Designing a small binder for a GIY-YIG nuclease family protein

A tryptophan sits in a loop between two helical stretches of our target, a GIY-YIG nuclease family protein from Neisseriaceae. Around it lie leucines, an isoleucine and several arginines. What should a 72-residue minibinder offer such a surface? Every structure and binding outcome here is computed rather than measured.

Target sequence: MYTANPDTAPGLLSACATPRLPENNLLPWPQPSGEWVVYLLRCRNGSLYCGISNQPLRRWQAHCQGKGARYTRMHPPVEMRLVACGLTAAAAARCENRLKQWPAARKQILWGLLPLFQAA

Starting binder: QPVYEDPEVALKNFPFLLLSGDAKNPKAEFDKDDDKKVILSYIFDGEEYTNYVRIDNEEEREKAEALVKLVQ

Predicted starting complex, target first:
């Protein structure tokens, strides 16, 4: 089961049910390989801000204090949701880069699929 | 007989496959003959994978509808 853990999400699903099993061809869901998360913030202007962290609760607090990023200082965050947990820093960075390229409408659809992590 | 993936696991993790870049040609569709069945497919490392998810309640249906739209 994939779950959002505040600081060290072990992540992840037991992907040991490999896609090579006769009854199930789905690839194992991502195995936890690190402590990094990919997250989205909903900001007061309605926009979504994408970031990564290995300490998502501390990162949330920094964003709320205006110390997280220039964008979130200008447009304070109201909610944080985690997109993925249990990643290496490199994997999180790759996912962040891809997510940043998504049209805003697509990110809003993704946002609706994610559970709440923190709210202001 | 098809094996059904846990809807919470599938609906939560399939969007991540889109972001990881490891899967090609991802698709999510409701079965045309069974509106409680969602078909997830993709190509990974040259092989095609297909998984099935059974929708058991309205919350799962709303998430599945969003997932289908997300992949389109």

Substitutions are always in the binder, and the residues they touch belong to the target. Each trial is compared with the current lead, initially the starting binder, and its substitutions are discarded unless it takes the lead.

Problem. Trial 1 makes L18E, Y49R and L67M. Binder Leu18 rests on Trp102, Tyr49 rests on Leu27, and Leu67 grazes Leu113. These substitutions would impair predicted recognition of the target. True?

Solution. True, and severely. Glu18 forms a salt bridge with Arg106 but leaves Trp102, while Arg49 and Met67 only brush the target. The charge pair probably cannot repay the lost nonpolar packing.

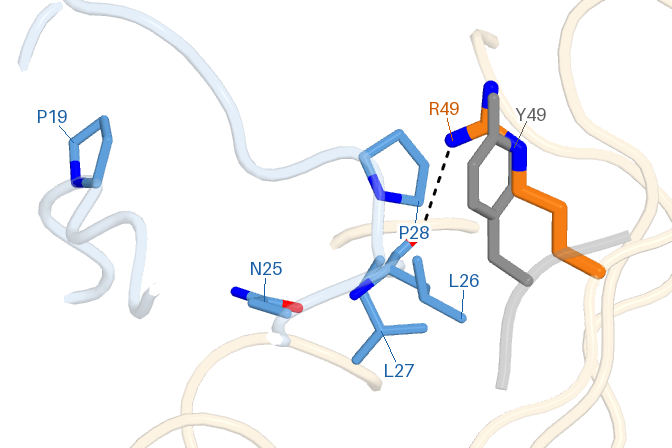
Y49R near target Leu26, Leu27 and Pro28, with the old side chain gray, the new one orange and target residues blue. Throughout, dashed lines are the polar contacts of just the one model drawn; the description keeps to bonds found in a majority of the models.

Problem. Trial 2 makes F14A, L19M and E48D. Binder Phe14 lies against Trp29, Leu19 against Cys95, Arg98, Leu99 and Trp102, and Glu48 has no lasting contact. Is the binder likely to become stickier?

Solution. No, it is predicted to be far less sticky. Ala14 hardly reaches Trp29, and binder Val9 loses it too. Met19 keeps most of its neighbours, so the missing aromatic ring is the likelier cause.

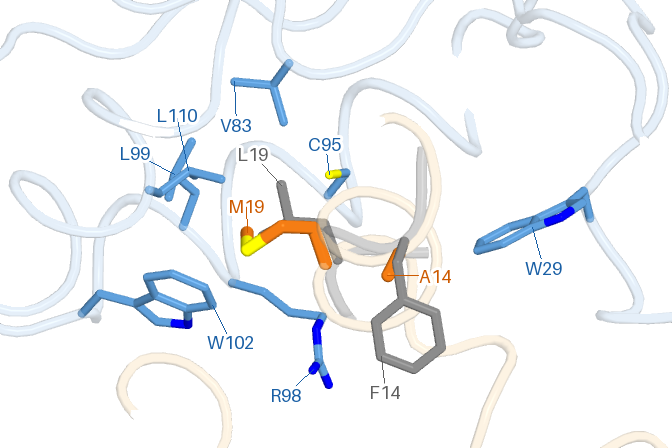
L19M and F14A with target Trp29, Cys95, Leu99 and Trp102.

Problem. Trial 3 makes V9E, N51D and A66L. Binder Val9 touches Trp29, Asn51 grazes Leu26, and Ala66 touches Leu113. Is predicted binding lower or higher?

Solution. Neither; it is essentially the same. The binder shifts, Glu9 pairs with Arg20, and Leu66 spans Ile109, Gly112 and Leu113. Positions 9 and 13 leave Trp29, perhaps cancelling those gains.

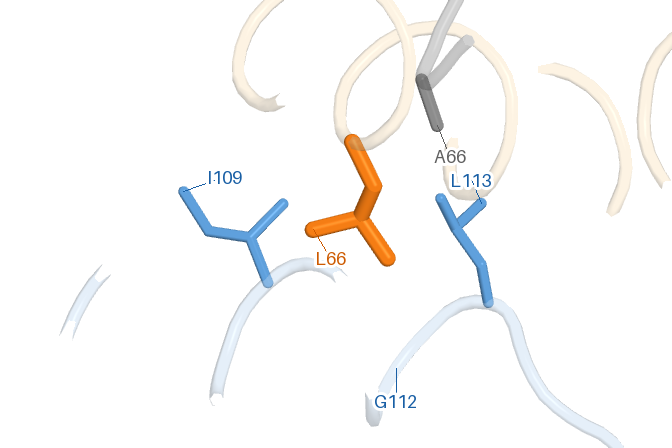
A66L with target Ile109, Gly112 and Leu113.

Problem. Trial 4 makes A10K, F14S and E48M. Binder Ala10 skims Trp29, Phe14 presses on it, and Glu48 is free of the target. Modelled recognition would suffer. True?

Solution. True, it suffers greatly. The binder docks differently, with Ser14 just brushing Val83 and the other two making no stable contact. Two different small replacements for Phe14 now accompany large losses, suggesting that its bulk matters.

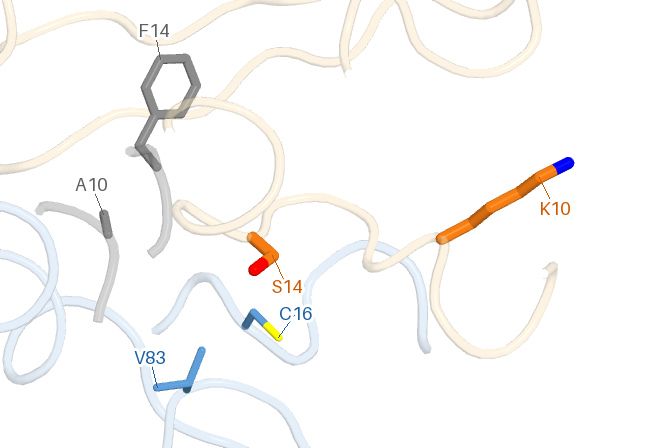
A10K and F14S near target Cys16 and Val83, with the old binder laid onto the new pose.

Problem. Trial 5 makes E5Q, K12I and Y49L. Binder Glu5 touches Leu26 and hydrogen-bonds to Trp29, Lys12 has no regular partner, and Tyr49 touches Leu27. Should we expect a stickier binder?

Solution. No, predicted stickiness is unchanged. Gln5 and Phe14 now meet Leu27, and Leu49 meets Leu26. This target loop seems to accept several packing arrangements.

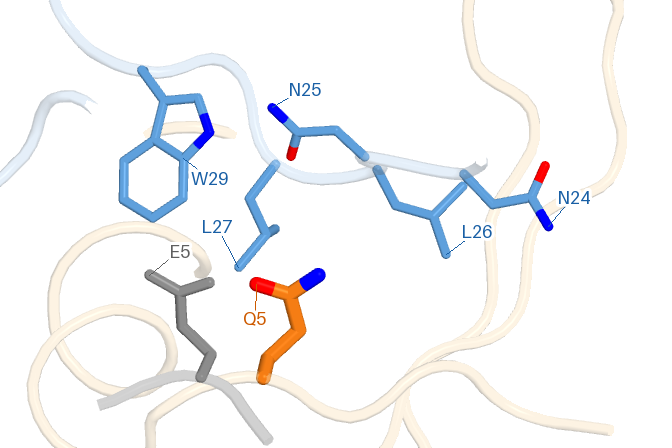
E5Q with target Leu26, Leu27 and Trp29.

Problem. Trial 6 makes K12A, N13F and N51D. Binder Asn13 rests on Trp29, Asn51 grazes Leu26, and Lys12 holds nothing. Does computed binding fall or rise?

Solution. It falls. Phe13 settles on target Pro19, the binder shifts, and its Val9 and Leu17 also lose Trp29. Uncovering that broad ring plausibly costs more than the proline supplies.

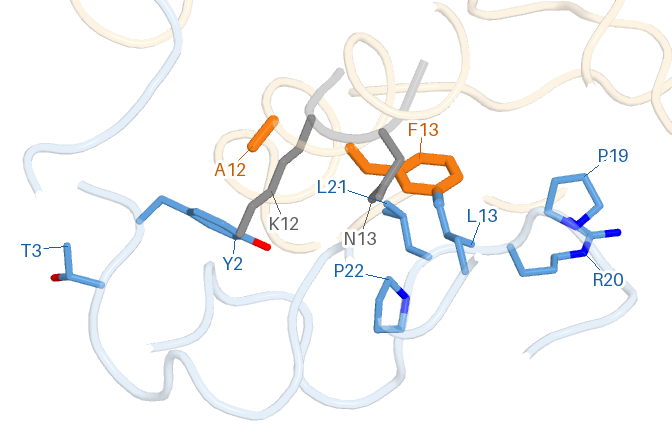
N13F and K12A near target Pro19, Arg20 and Leu21.

Problem. Trial 7 makes V9E, F44M and A66L. Binder Val9 touches Trp29, Ala66 touches Leu113, and Phe44 has no persistent contact. Predicted recognition would be impaired. True?

Solution. Not true; it improves, and this design becomes the current lead, carrying all three substitutions forward. In a shifted pose, Glu9 just reaches Arg20, while Leu66 covers Ile109, Gly112 and Leu113, plausibly burying more nonpolar surface. Yet trial 3 shared both without gain. The difference is having F44M instead of N51D, and since neither new residue holds the target, contacts leave it unexplained.

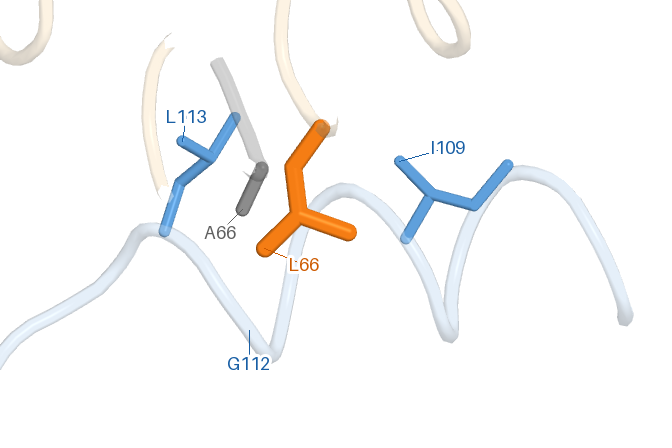
A66L beside target Ile109, Gly112 and Leu113.

Problem. Trial 8 makes L17Q, L66A and L70I. Binder Leu17 lies on Trp29, Leu66 on Ile109, Gly112 and Leu113, and Leu70 on Trp102, Arg106, Ile109 and Leu110. Is greater stickiness likely?

Solution. No, the prediction is much less sticky. Gln17 lets go, Ala66 retains only Leu113, and binder Pro15 loses Leu110. Ile70 keeps all its partners except for packing on Arg106. Thinner hydrophobic cover in several places probably adds up.

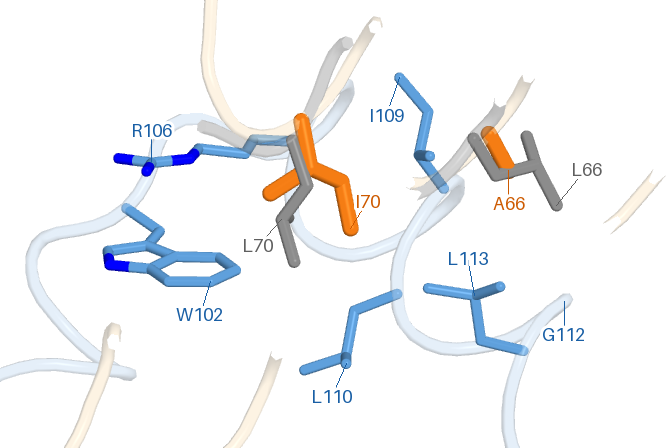
L70I and L66A with target Trp102, Ile109, Leu110 and Leu113.

Problem. Trial 9 makes K12Y, N13L and L66I. In the current lead, Lys12 touches target Ala17, Asn13 touches Trp29, and Leu66 spans Ile109, Gly112 and Leu113. Is modelled binding lower or higher?

Solution. Lower. The binder shifts and Tyr12 finds Pro115, but Leu13 and Ile66 keep the same partners, so the contacts offer no clear reason.

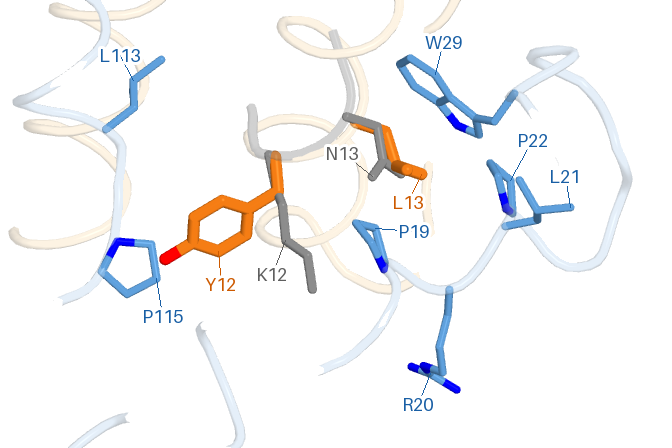
N13L and K12Y with target Trp29 and Pro115.

Problem. Trial 10 makes K12R, L18F and L70V. Binder Lys12 touches Ala17, Leu18 touches Trp102, and Leu70 meets Trp102, Arg106, Ile109 and Leu110. Computed recognition would weaken. True?

Solution. Not true; it stays steady. Arg12 reaches Pro115, Phe18 keeps Trp102, and Val70 gives up only its packing on Arg106. Positions 18 and 70 apparently tolerate some variety in nonpolar shape.

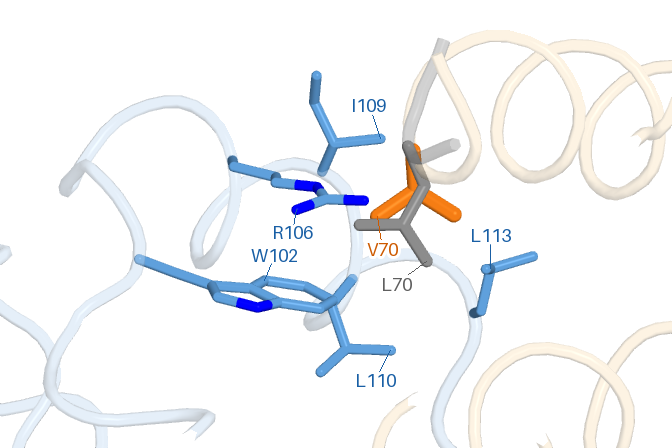
L70V with target Trp102, Arg106, Ile109 and Leu110.

Problem. Trial 11 makes E9V, K12Y and N51D. Binder Glu9 brushes Arg20, Lys12 touches Ala17, and Asn51 brushes Leu27. Is the binder expected to be stickier?

Solution. No, it is likely unchanged. Val9 and Asp51 sit free, while Tyr12, in a shifted pose, touches Leu114 and Pro115 and hydrogen-bonds to the Leu82 backbone. Either this offsets the losses, or these positions matter little.

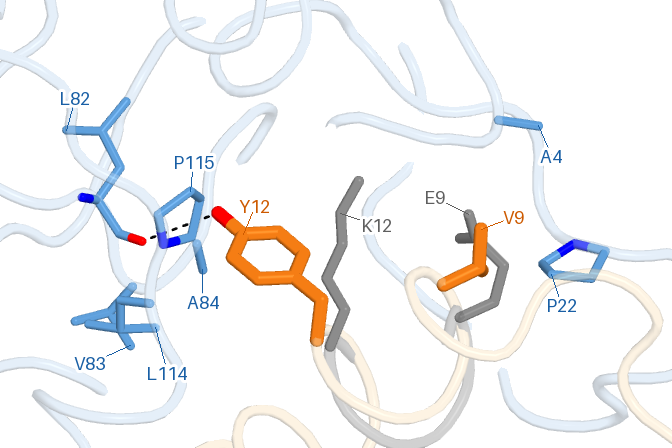
K12Y and E9V with target Leu82, Leu114 and Pro115.

Problem. Trial 12 makes K12H, P15I and F16Y. Binder Lys12 touches Ala17, Pro15 touches Leu110, and Phe16 meets Pro19, Pro30, Ala84 and Leu87. Does predicted binding go down or up?

Solution. Neither, to any real extent. As the binder shifts, His12 hydrogen-bonds to Trp29, Ile15 keeps Leu110, and Tyr16 meets Trp29, Leu87 and Cys95. Packing of Leu19 on Arg98 and Lys63 on Leu113 disappears, perhaps balancing the gains.

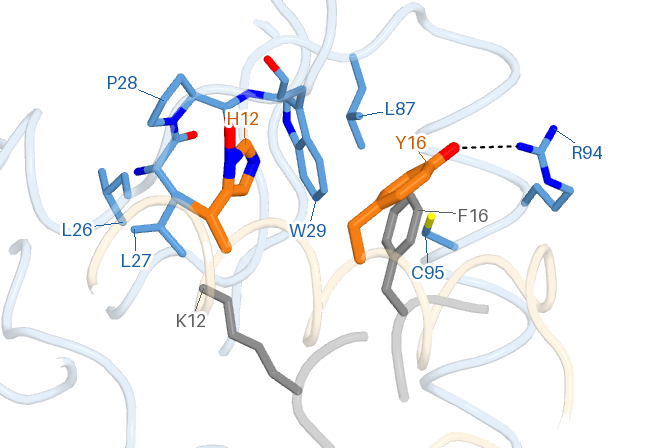
F16Y and K12H with target Trp29, Leu87 and Cys95.

Problem. Trial 13 makes E5K, L18M and L19M. Binder Glu5 now has no firm partner, Leu18 lies on Trp102, and Leu19 meets Cys95, Arg98, Leu99 and Trp102. Predicted recognition would be impaired. True?

Solution. True. Lys5 merely skims target Glu23, and neither methionine packs on Trp102, although Met19 holds Val83, Cys95 and Leu99. The flexible, unbranched chains may cover the tryptophan less well than leucines do.

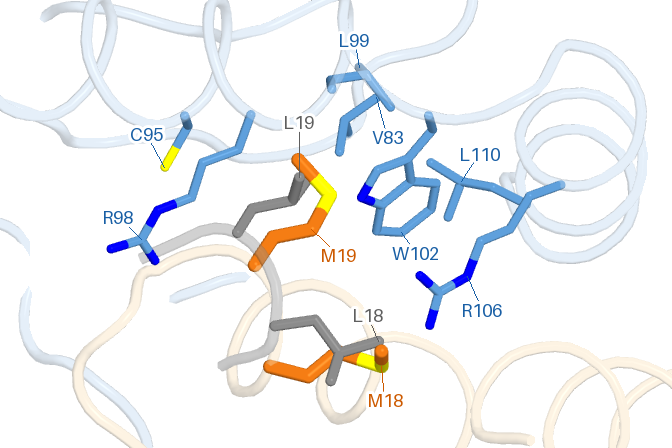
L19M and L18M with target Cys95, Leu99 and Trp102.

Problem. Trial 14 makes V3S, P15L and E60D. Binder Val3 grazes Leu26, Pro15 touches Leu110, and Glu60 makes no lasting contact. Is a stickier binder likely?

Solution. No, modelled stickiness is about the same. None of the new residues holds the target. The binder shifts and sheds some packing, for which a new salt bridge from its Asp22 to Arg94 may compensate.

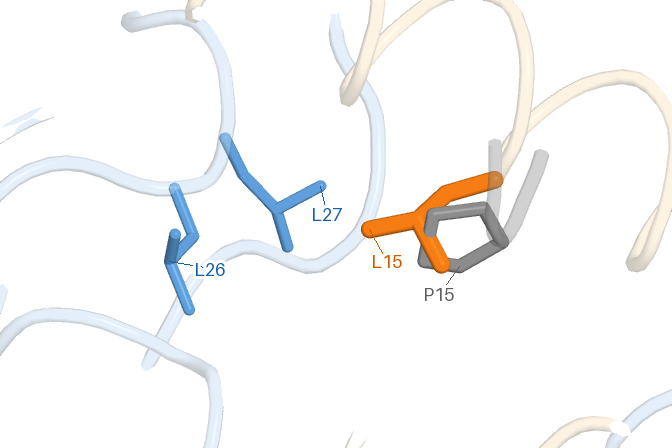
P15L with target Leu26 and Leu27, the old binder laid onto the new pose.

Problem. Trial 15 makes P15I, F16Y and L18I. Binder Pro15 touches Leu110, Phe16 meets Pro19, Pro30, Ala84 and Leu87, and Leu18 touches Trp102. Is computed binding lower or higher?

Solution. Higher, and all three substitutions enter the current lead. After a shift, Ile15 spans Leu110 and Leu113, Tyr16 lies on Leu87 and Cys95, and Ile18 keeps Trp102. Binder Leu11 and Leu70 also reach Leu113, whose fuller burial may explain the gain. Trial 12 shared P15I and F16Y without benefit, so the combination seems to matter.

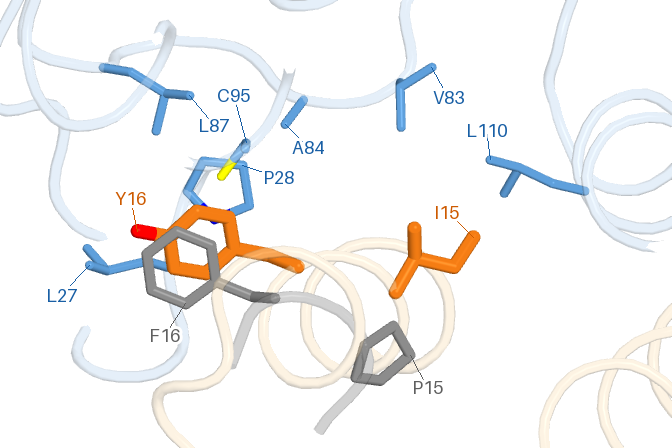
F16Y and P15I with target Leu87, Cys95 and Leu110.

Problem. Trial 16 makes Y49L, K63E and L70A. Binder Tyr49 is now free, Lys63 touches Leu113, and Leu70 meets Trp102, Ile109, Leu110 and Leu113. Modelled recognition would suffer. True?

Solution. True, by a wide margin. Ala70 retains the backbone hydrogen bond to Arg106 but packs only on Ile109. The binder shifts, Glu63 scarcely reaches Leu113, and Ile15 loses it. Alanine is probably too small here, though K63E may share the blame.

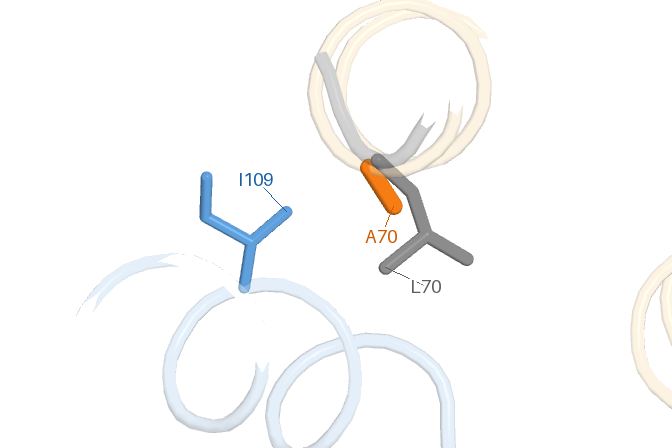
L70A with target Ile109, the old binder laid onto the new pose.

The best design is therefore that of trial 15, carrying V9E, P15I, F16Y, L18I, F44M and A66L. It is predicted to bind far better than the start, with a confidently modelled interface.

Final binder: QPVYEDPEEALKNFIYLILSGDAKNPKAEFDKDDDKKVILSYIMDGEEYTNYVRIDNEEEREKAELLVKLVQ

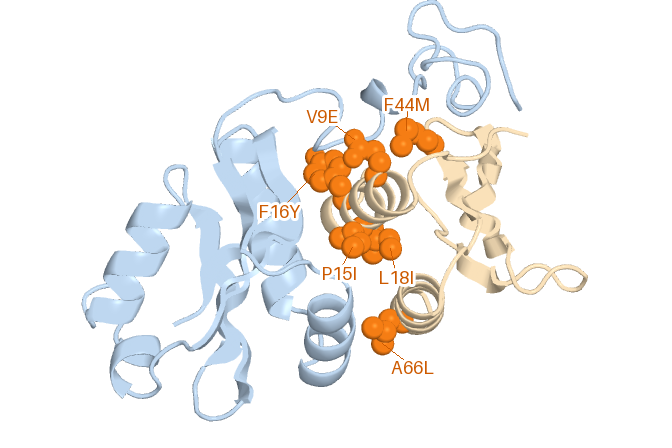
The whole final complex, target pale blue and binder pale orange, with side chains that differ from the start as orange spheres.

What does this target want? The predictions favor nonpolar cover of Trp102 and the helix bearing Ile109, Leu110 and Leu113. In the binder's first helix, that means isoleucine at 15, an aromatic ring at 16 against Leu87 and Cys95, a branched or aromatic hydrophobe at 18, and leucine at 19 against Cys95 and Leu99. In its second helix, they favor leucine at 66 and leucine or valine at 70, with Leu11, Lys63 and Leu67 helping to enclose target Leu113.

The predictions argue against alanine at 66 or 70, glutamate at 18, paired methionines at 18 and 19, and small or polar replacements for binder Phe14 and Leu17, although those two are not among the final design's main contacts. Since substitutions always came in threes, each preference remains an inference.